The target is the ubiquinone/menaquinone biosynthesis C-methylase UbiE from Nostocales.

Target sequence: MSYASSDHWNQFFTKLKNTSTDLDWGNQWTKVHLPFLNAAKVKTVLDLGCGTGNDVLRLVQQGFTVTGLDFSDEAVRQGREKSEKLGLDAQFVVADMAKPLPFNKATFDAVMSNVAIHMFSDRITRELFKEIRRIIRPNGLFVFHVNSTEDVLVRAERHPPMREIEPNYFLERHGQTMHFFSQEYLLDLLSDWKNVELKHYEILHEQTGKLFKRVWWGKAIQPD

Starting minibinder sequence: MATYRVRVTMNPGSADERVADVVVVMPEPSDDEEDDEENEDILMALAAEAILKLKDLVARGEI

Predicted starting complex, target first:
């Protein structure tokens, strides 16, 4: 139950009010995933946890058929507004990722998710990864970013207080929960996938040596 | 503008593990707590740029 309510996220996105059509500003996750989408000749993409939809719209501009899913109906409203302003044909769905996803099996060539699927307990995370696998076509692509267990201290310093509810699963300020992923946990979650690749990023400010972020990137292929 | 080092560990824990550093120049993140989400965006943009530079270096045989 502790996955920040839609009211919480709606308040966040109301304050953000990101209806700007400048898609080059903000999150740049598309740059990371695009080469893999192209190499796999992907046409249909789900952006799971799309926020206000900049990545959705960037991919539509690149010729993909894209659906964005977010729990916040305010985020979706802002994404739809930007899509209309830009004359882009993007699809947006309001849904709770902690519940079964509202798609038939094998609907998408690829699912991408950027720092949006690491807010859940172990049980819900495992159910979500099974749902992601179900909705990707055979030989389809999953690409994602999630928090690293090696980032816990950095996160705790920036977002006090943090209380551990179960291993690597924390309650943060404002009622938000955060799950940090080890390599072993990711390999377990992806044990039914093929061609699994993981990269661990550590970002430091060069002049001060201050550690800013540790994150996983992952790629996996739905078997068969 | 500030200079960031992005250390990428590929295939961690395997015999084929590789570590590469990529240096990226980006605006300084804000210290304002209200900008926490925008700062996360900047940090993740650094990771994206590092991946693109790293892929180019691998393609050229430099790492």
């Amino acid at each position: 139950m502790s996955y920040a309510s839609s009211d919480h996220w709606n308040q966040f996105f109301t304050k953000l009010k990101n209806t700007s059509t400048d898609l080059d500003w903000g999150n740049q996750w598309t740059k990371v995933h695009l080469p893999f989408l192209n190499a796999a000749k992907v046409k249909t993409v789900l952006d799971l946890g799309c926020g206000t939809g900049n990545d959705v719209l960037r991919l539509v501009q690149q010729g993909f058929t894209v659906t964005g899913l977010d729990f916040s109906d305010e985020a979706v409203r802002q994404g739809r507004e930007k899509s209309e302003k830009l004359g882009l044909d993007a699809q947006f769905v309001v849904a709770d990722m902690a519940k079964p996803l509202p798609f038939n099996k094998a609907t998408f060539d690829a699912v991408m998710s950027n720092v949006a699927i690491h807010m859940f307990s172990d049980r819900i995370t495992r159910e979500l990864f099974k749902e992601i696998r179900r909705i990707i076509r055979p030989n389809g692509l999953f690409v994602f970013h999630v928090n690293s267990t090696e980032d816990v201290l950095v996160r705790a310093e920036r977002h006090p207080p943090m209380r551990e509810i179960e291993p690597n699963y924390f309650l943060e300020r404002h009622g938000q929960t955060m799950h940090f992923f080890s390599q072993e946990y990711l390999l377990d979650l992806l044990s039914d996938w093929k061609n699994v690749e993981l990269k661990h990023y550590e970002i430091l400010h060069e002049q001060t040596g201050k550690l800013f972020k540790r994150v996983w990137w992952g790629k996996a292929i739905q078997p068969d | 503008m500030a200079t960031y080092r992005v250390r990428v560990t590929m295939n961690p824990g395997s015999a084929d593990e590789r570590v590469a550093d990529v240096v990226v120049v980006m605006p300084e993140p804000s210290d304002d707590e209200e900008d926490d989400e925008e700062n996360e965006d900047i940090l993740m943009a650094l990771a994206a740029e590092a991946i693109l530079k790293l892929k180019d270096l691998v393609a050229r045989g430099e790492i």

All structures and binding outcomes described here are computed predictions, not measurements.

## Step 1: R7D + T9D

The R7D + T9D change is predicted to be neutral for binding, so the starting design remains the current lead. Both positions lie in the binder's first strand and keep their backbone hydrogen bonds to target E202 and H200. Such pairing needs no particular side chain, which may explain why D7 is tolerated near the like-charged E202.

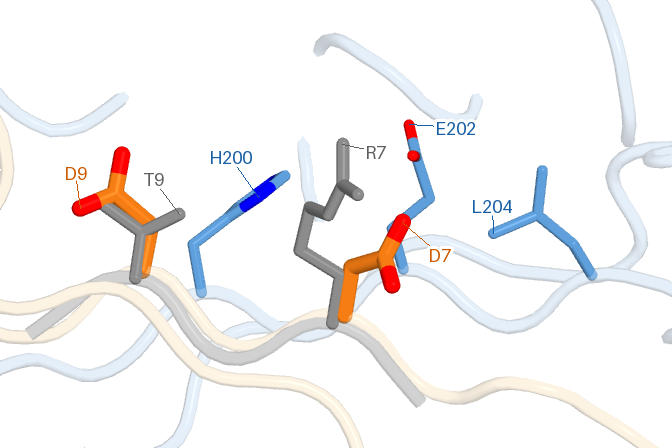
R7D + T9D near target H200, E202 and L204, with old side chains gray, new ones orange and target residues blue. Only one of the repeated predictions is pictured each time, with dashes for its possible hydrogen bonds; only those that persist from model to model count as bonds in the text.

## Step 2: V23L

The binder bearing V23L outperforms the current lead in predicted binding and replaces it. In the second strand, valine has no lasting contact with the target, whereas leucine rests against target E206. The longer side chain plausibly helps by reaching across a gap.

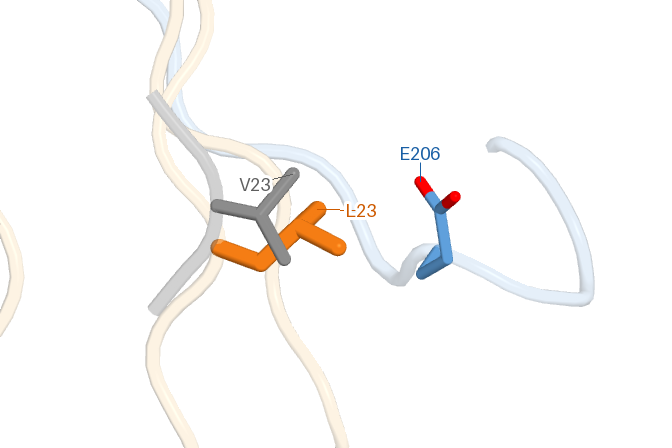
V23L beside target E206.

## Step 3: M44Y + E49H

Incorporating M44Y + E49H is expected to leave affinity about the same, and neither helix edit is kept. Y44 gives up methionine's contacts with target W29, H145 and V215 but hydrogen-bonds to target N147, while H49 settles against target L23, W25 and Q28. The binder shifts position, apparently trading one set of contacts for a comparable one.

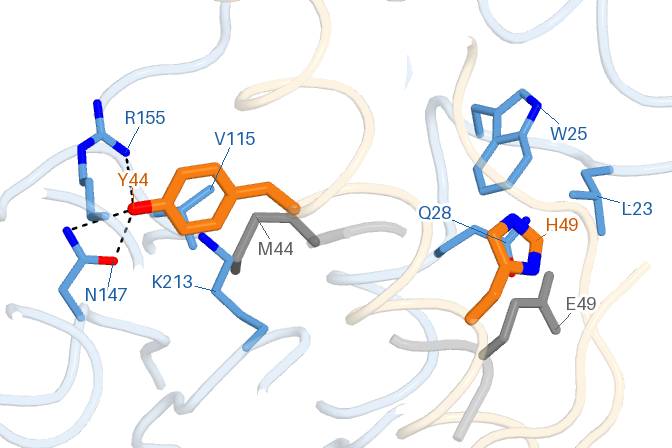
M44Y + E49H, with the old binder laid onto the new pose, near target W25, Q28, V115, N147 and K213.

## Step 4: M44S

The M44S variant is predicted to be on par with the current lead, which stays. Methionine lies against target W29, V115, H145, K213 and V215, while serine only grazes N27 and W29. With tyrosine and serine both tolerated, this position seems to matter less than its contacts suggest.

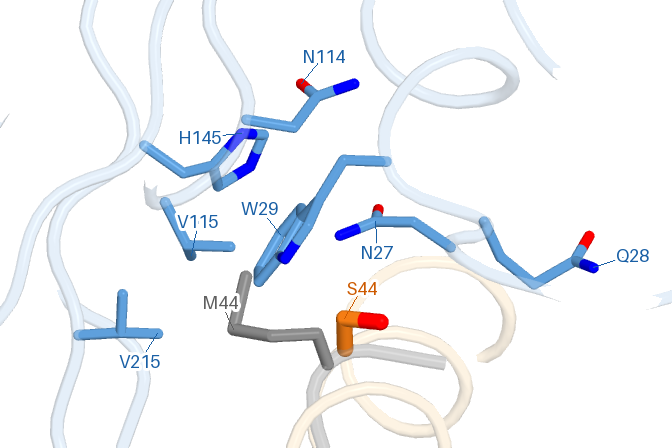
M44S among target N27, W29, V115, H145 and V215.

## Step 5: R5E + A48K

With R5E + A48K, predicted affinity falls sharply, and the pair is dropped. The variant cannot be placed reliably on the target, so only the old contacts offer clues. Binder R5 forms a salt bridge with target E206, which glutamate could repel. In the helix, A48 sits against target Q28 and W29, where lysine may not fit. Either edit could be responsible.

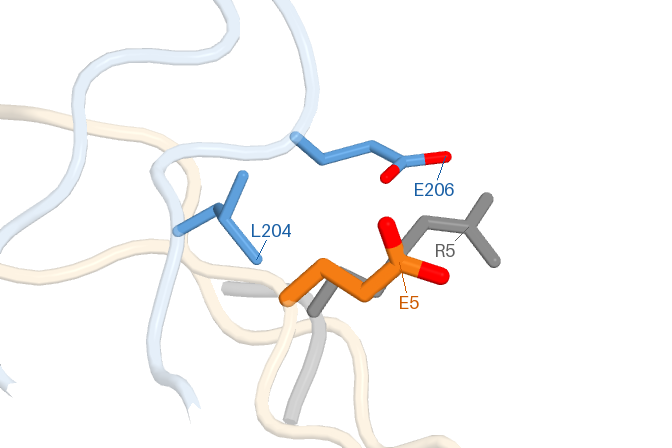
R5E, with the variant laid onto the earlier design's pose, near target L204 and E206.

## Step 6: R5V + D41M

If you make R5V + D41M, predicted binding stays put, and so does the current lead. V5 loses the salt bridge but still touches target E206 and pairs with the backbone of L204. In the helix, M41 contacts target F12 and L23 in place of W25. The salt bridge looks dispensable, unless M41 compensates for it.

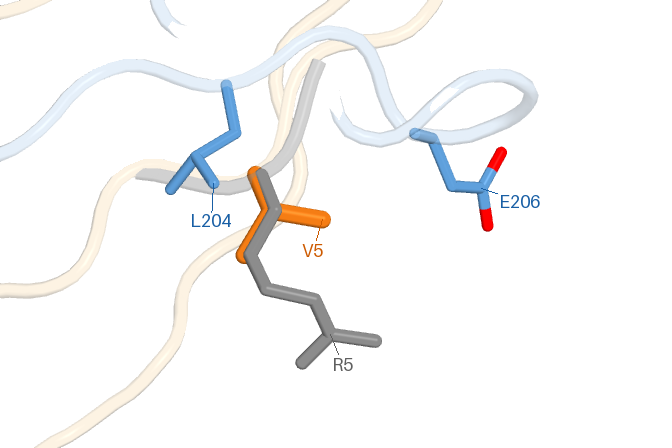
R5V beside target L204 and E206.

## Step 7: D41A + I51H

The D41A + I51H change helps predicted binding, and both helix edits are carried forward. H51 keeps isoleucine's contacts with target V32 and Y201, reaches W217 and hydrogen-bonds to Y201. A41 largely lets go of target W25. A polar ring plausibly suits the aromatic surroundings of position 51, but the two edits are not tested separately.

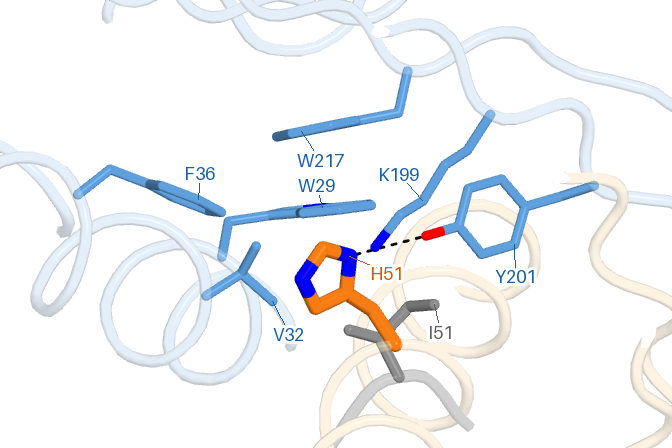
I51H among target W29, V32, Y201 and W217.

## Step 8: M26A + A45R

The binder bearing M26A + A45R is predicted to perform like the current lead and is set aside. Shortening M26 in the second strand removes its contact with target W25, while helix position 45 touches W25 as either alanine or arginine. This patch appears to tolerate considerable change.

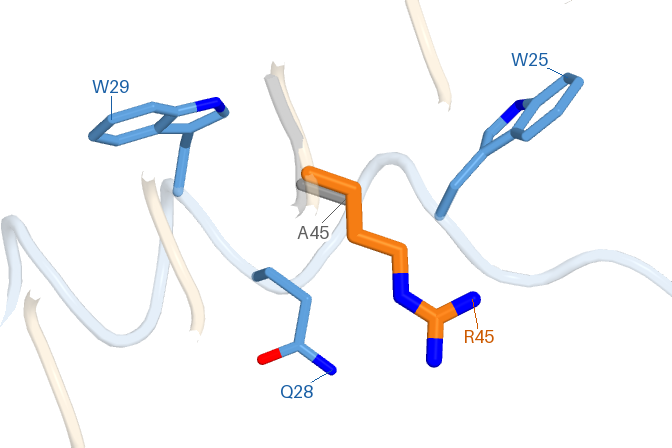
A45R near target W25, Q28 and W29.

## Step 9: V6N

Incorporating V6N is expected to reduce affinity, so valine stays. In the first strand, V6 nestles against target Y201 and I203, whereas asparagine only brushes E202 and I203. Binder R5 and L23 also lose their packing against target E206. A polar amide is probably a poor substitute for a branched, strand-favoring side chain on this hydrophobic surface.

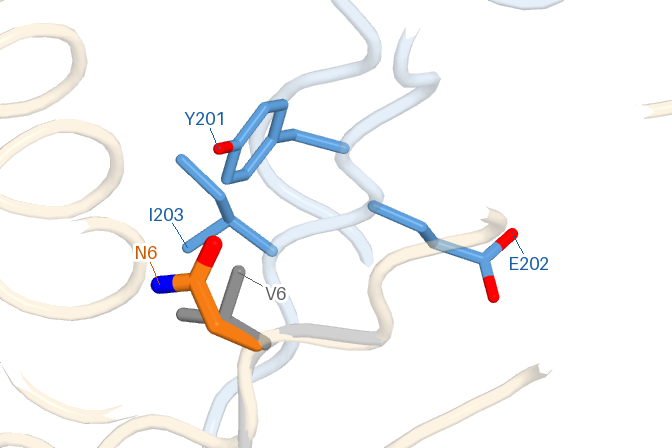
V6N beside target Y201, E202 and I203.

## Step 10: R5A + L52V

The R5A + L52V variant is predicted to bind more loosely than the current lead and is not kept. A5 retains its backbone bond to target L204 but no longer reaches E206. In the helix, V52 keeps target K31 and loses Q28 and V32. Both side chains shrink, and lost packing at either site could explain the decline.

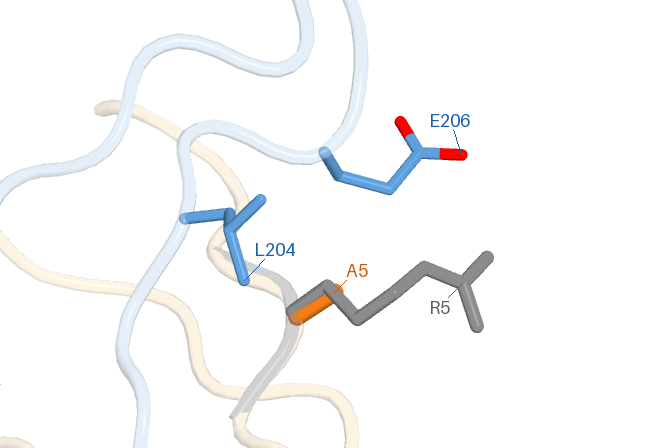
R5A beside target L204 and E206.

## Step 11: N11V + E28T

With N11V + E28T, computed affinity falls, and both loop edits are discarded. Binder N11 hydrogen-bonds to the backbone of target L198 through both its own backbone and its side chain, while valine scarcely meets that residue. T28 loses the hydrogen bond from glutamate to target H205. These polar links may secure the ends of the paired strands, though their separate worth is unknown.

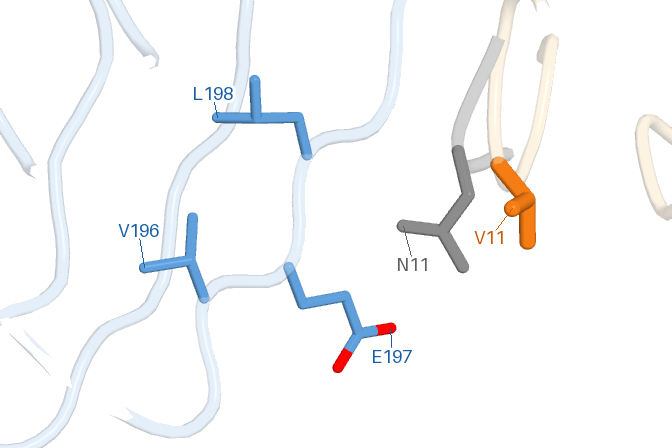
N11V near target V196, E197 and L198.

## Step 12: D36H + L54F

If you make D36H + L54F, predicted binding goes up, and this variant becomes the current lead. Early in the helix, H36 still touches target H159 but loses aspartate's hydrogen bond to it and the salt bridge to R173. Farther along, F54 reaches target K199, where leucine had no steady partner. An aromatic ring against lysine's hydrocarbon stem is a plausible benefit, but the gain belongs to the pair.

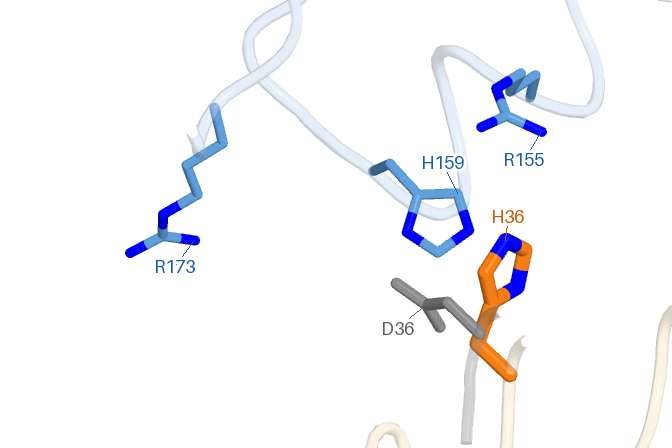
D36H near target R155, H159 and R173.

## Step 13: L46R + L52D

The L46R + L52D change hurts predicted binding, so both helix leucines stay. L46 lies against target I203, and L52 against target K31 and V32. Their charged replacements make only glancing contact, R46 with target Q28 and D52 with V32. The likely cost is lost hydrophobic packing at one or both sites.

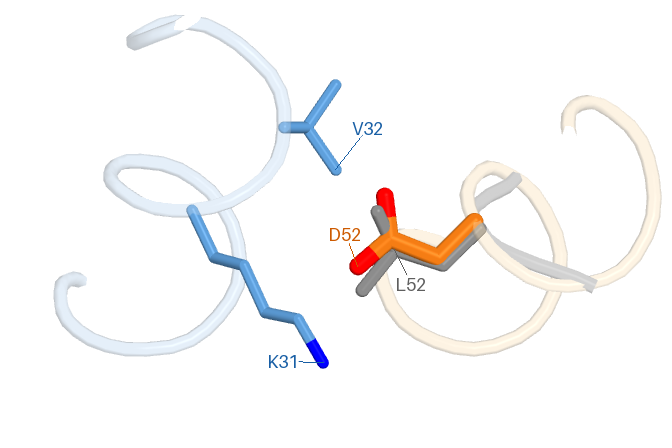
L52D beside target K31 and V32.

## Step 14: R5F + V8T

The binder bearing R5F + V8T is predicted to underperform the current lead by a wide margin and is dropped. F5 keeps its backbone bond to target L204 but loses E206. T8, also in the first strand, touches target K199 and Y201 as valine does, though it brings a hydroxyl that may be costly to bury. Binder M44 and A48 lose contact with target W29, hinting at a wider disturbance. The contacts do not fully explain so large a drop.

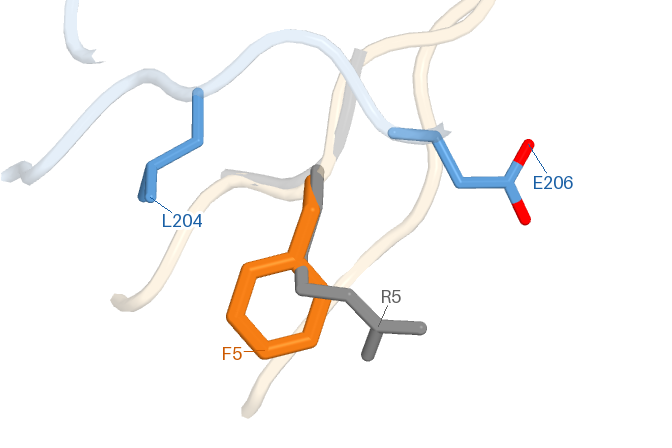
R5F beside target L204 and E206.

## Step 15: P29L + A47E

Incorporating P29L + A47E is expected to boost affinity, and both edits join the current lead. Loop position 29 touches target F212 before and after. In the helix, A47 meets only target Y201, whereas E47 also hydrogen-bonds to H145 and W217 and forms a salt bridge with K213. Hydrogen-bond donors and a nearby positive charge should suit a carboxylate, although L29 may contribute too, and nearby binder D31 gains a salt bridge to target K210.

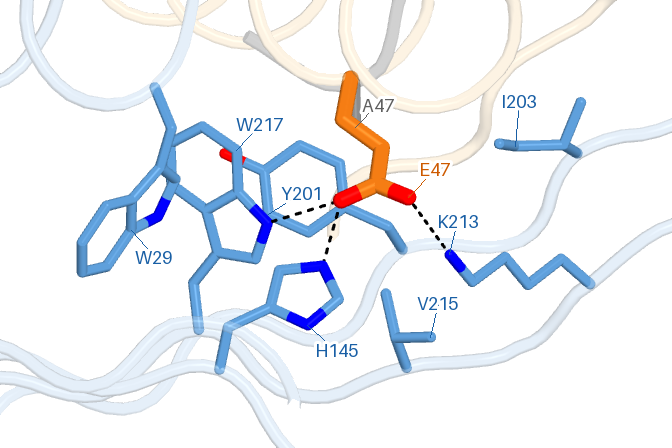
A47E among target H145, Y201, K213 and W217.

## Step 16: R5K + E49R

The R5K + E49R variant is predicted to bind about as tightly as the current lead, which is retained. K5 keeps the backbone bond to target L204 and the packing against E206, without the salt bridge. R49 merely skims target W25. As in step 6, packing at position 5 seems to matter more than the ion pair.

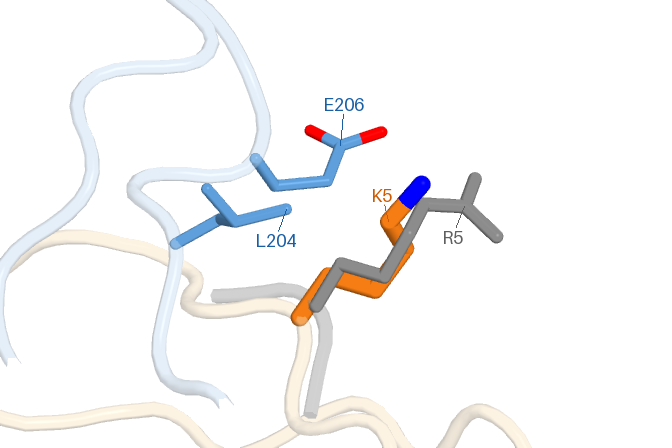
R5K beside target L204 and E206.

## Step 17: E47L + H51I

With E47L + H51I, modelled affinity falls, and the current lead stands. Both hydrophobic replacements contact target W29, H145 and Y201, but the hydrogen bonds to H145, Y201 and W217 disappear, along with the salt bridge to K213. Together with steps 7 and 15, this suggests that the aromatic site prefers well-placed polar groups to hydrophobic contact alone.

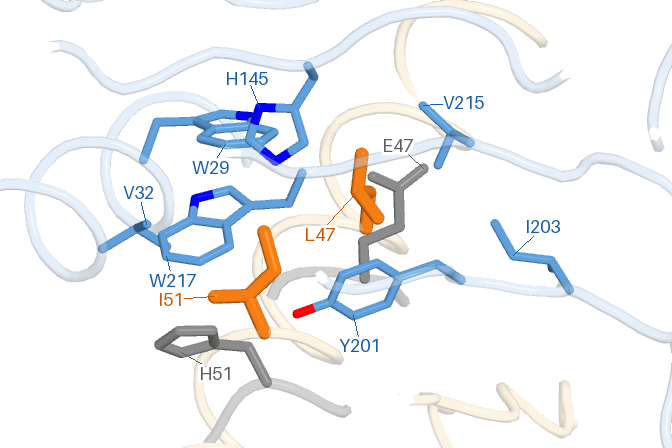
E47L + H51I among target W29, V32, H145, Y201 and W217.

## The final design and what the target favors

The best design of the series is the one from step 15, which ranks far above the start in predicted binding and has a confidently modelled interface. It carries V23L + P29L + D36H + D41A + A47E + I51H + L54F.

Final sequence: MATYRVRVTMNPGSADERVADVLVVMPELSDDEEDHEENEAILMALEAEAHLKFKDLVARGEI

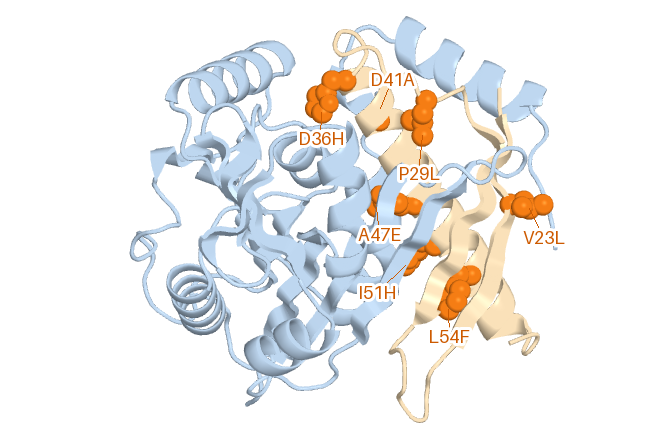
The whole final complex, with the target pale blue, the binder pale orange and side chains that differ from the start as orange spheres.

The predictions favor a binder whose residues 3 to 11 pair, backbone to backbone, with the target from E206 to L198. Along that stretch they favor valine at 6 and probably at 8, a side chain at 5 that packs against target E206, and a hydrogen-bonding residue such as asparagine at 11. Leucine at binder position 23 adds reach to E206.

On the binder helix, they favor glutamate at 47 and histidine at 51, facing the polar groups of target H145, Y201, K213 and W217. Around these, they favor leucines at 46 and 52 and phenylalanine at 54, although all of these helix preferences rest on paired edits. Binder positions 7, 9, 26, 44, 45 and 49 tolerate the replacements tried.

The predictions argue against a polar residue at binder position 6. With less certainty about the individual edit, they also argue against threonine at 8, glutamate, alanine or phenylalanine at 5, charged residues at 46, 48 and 52, and removing the hydrogen-bonding groups at 11, 28, 47 and 51.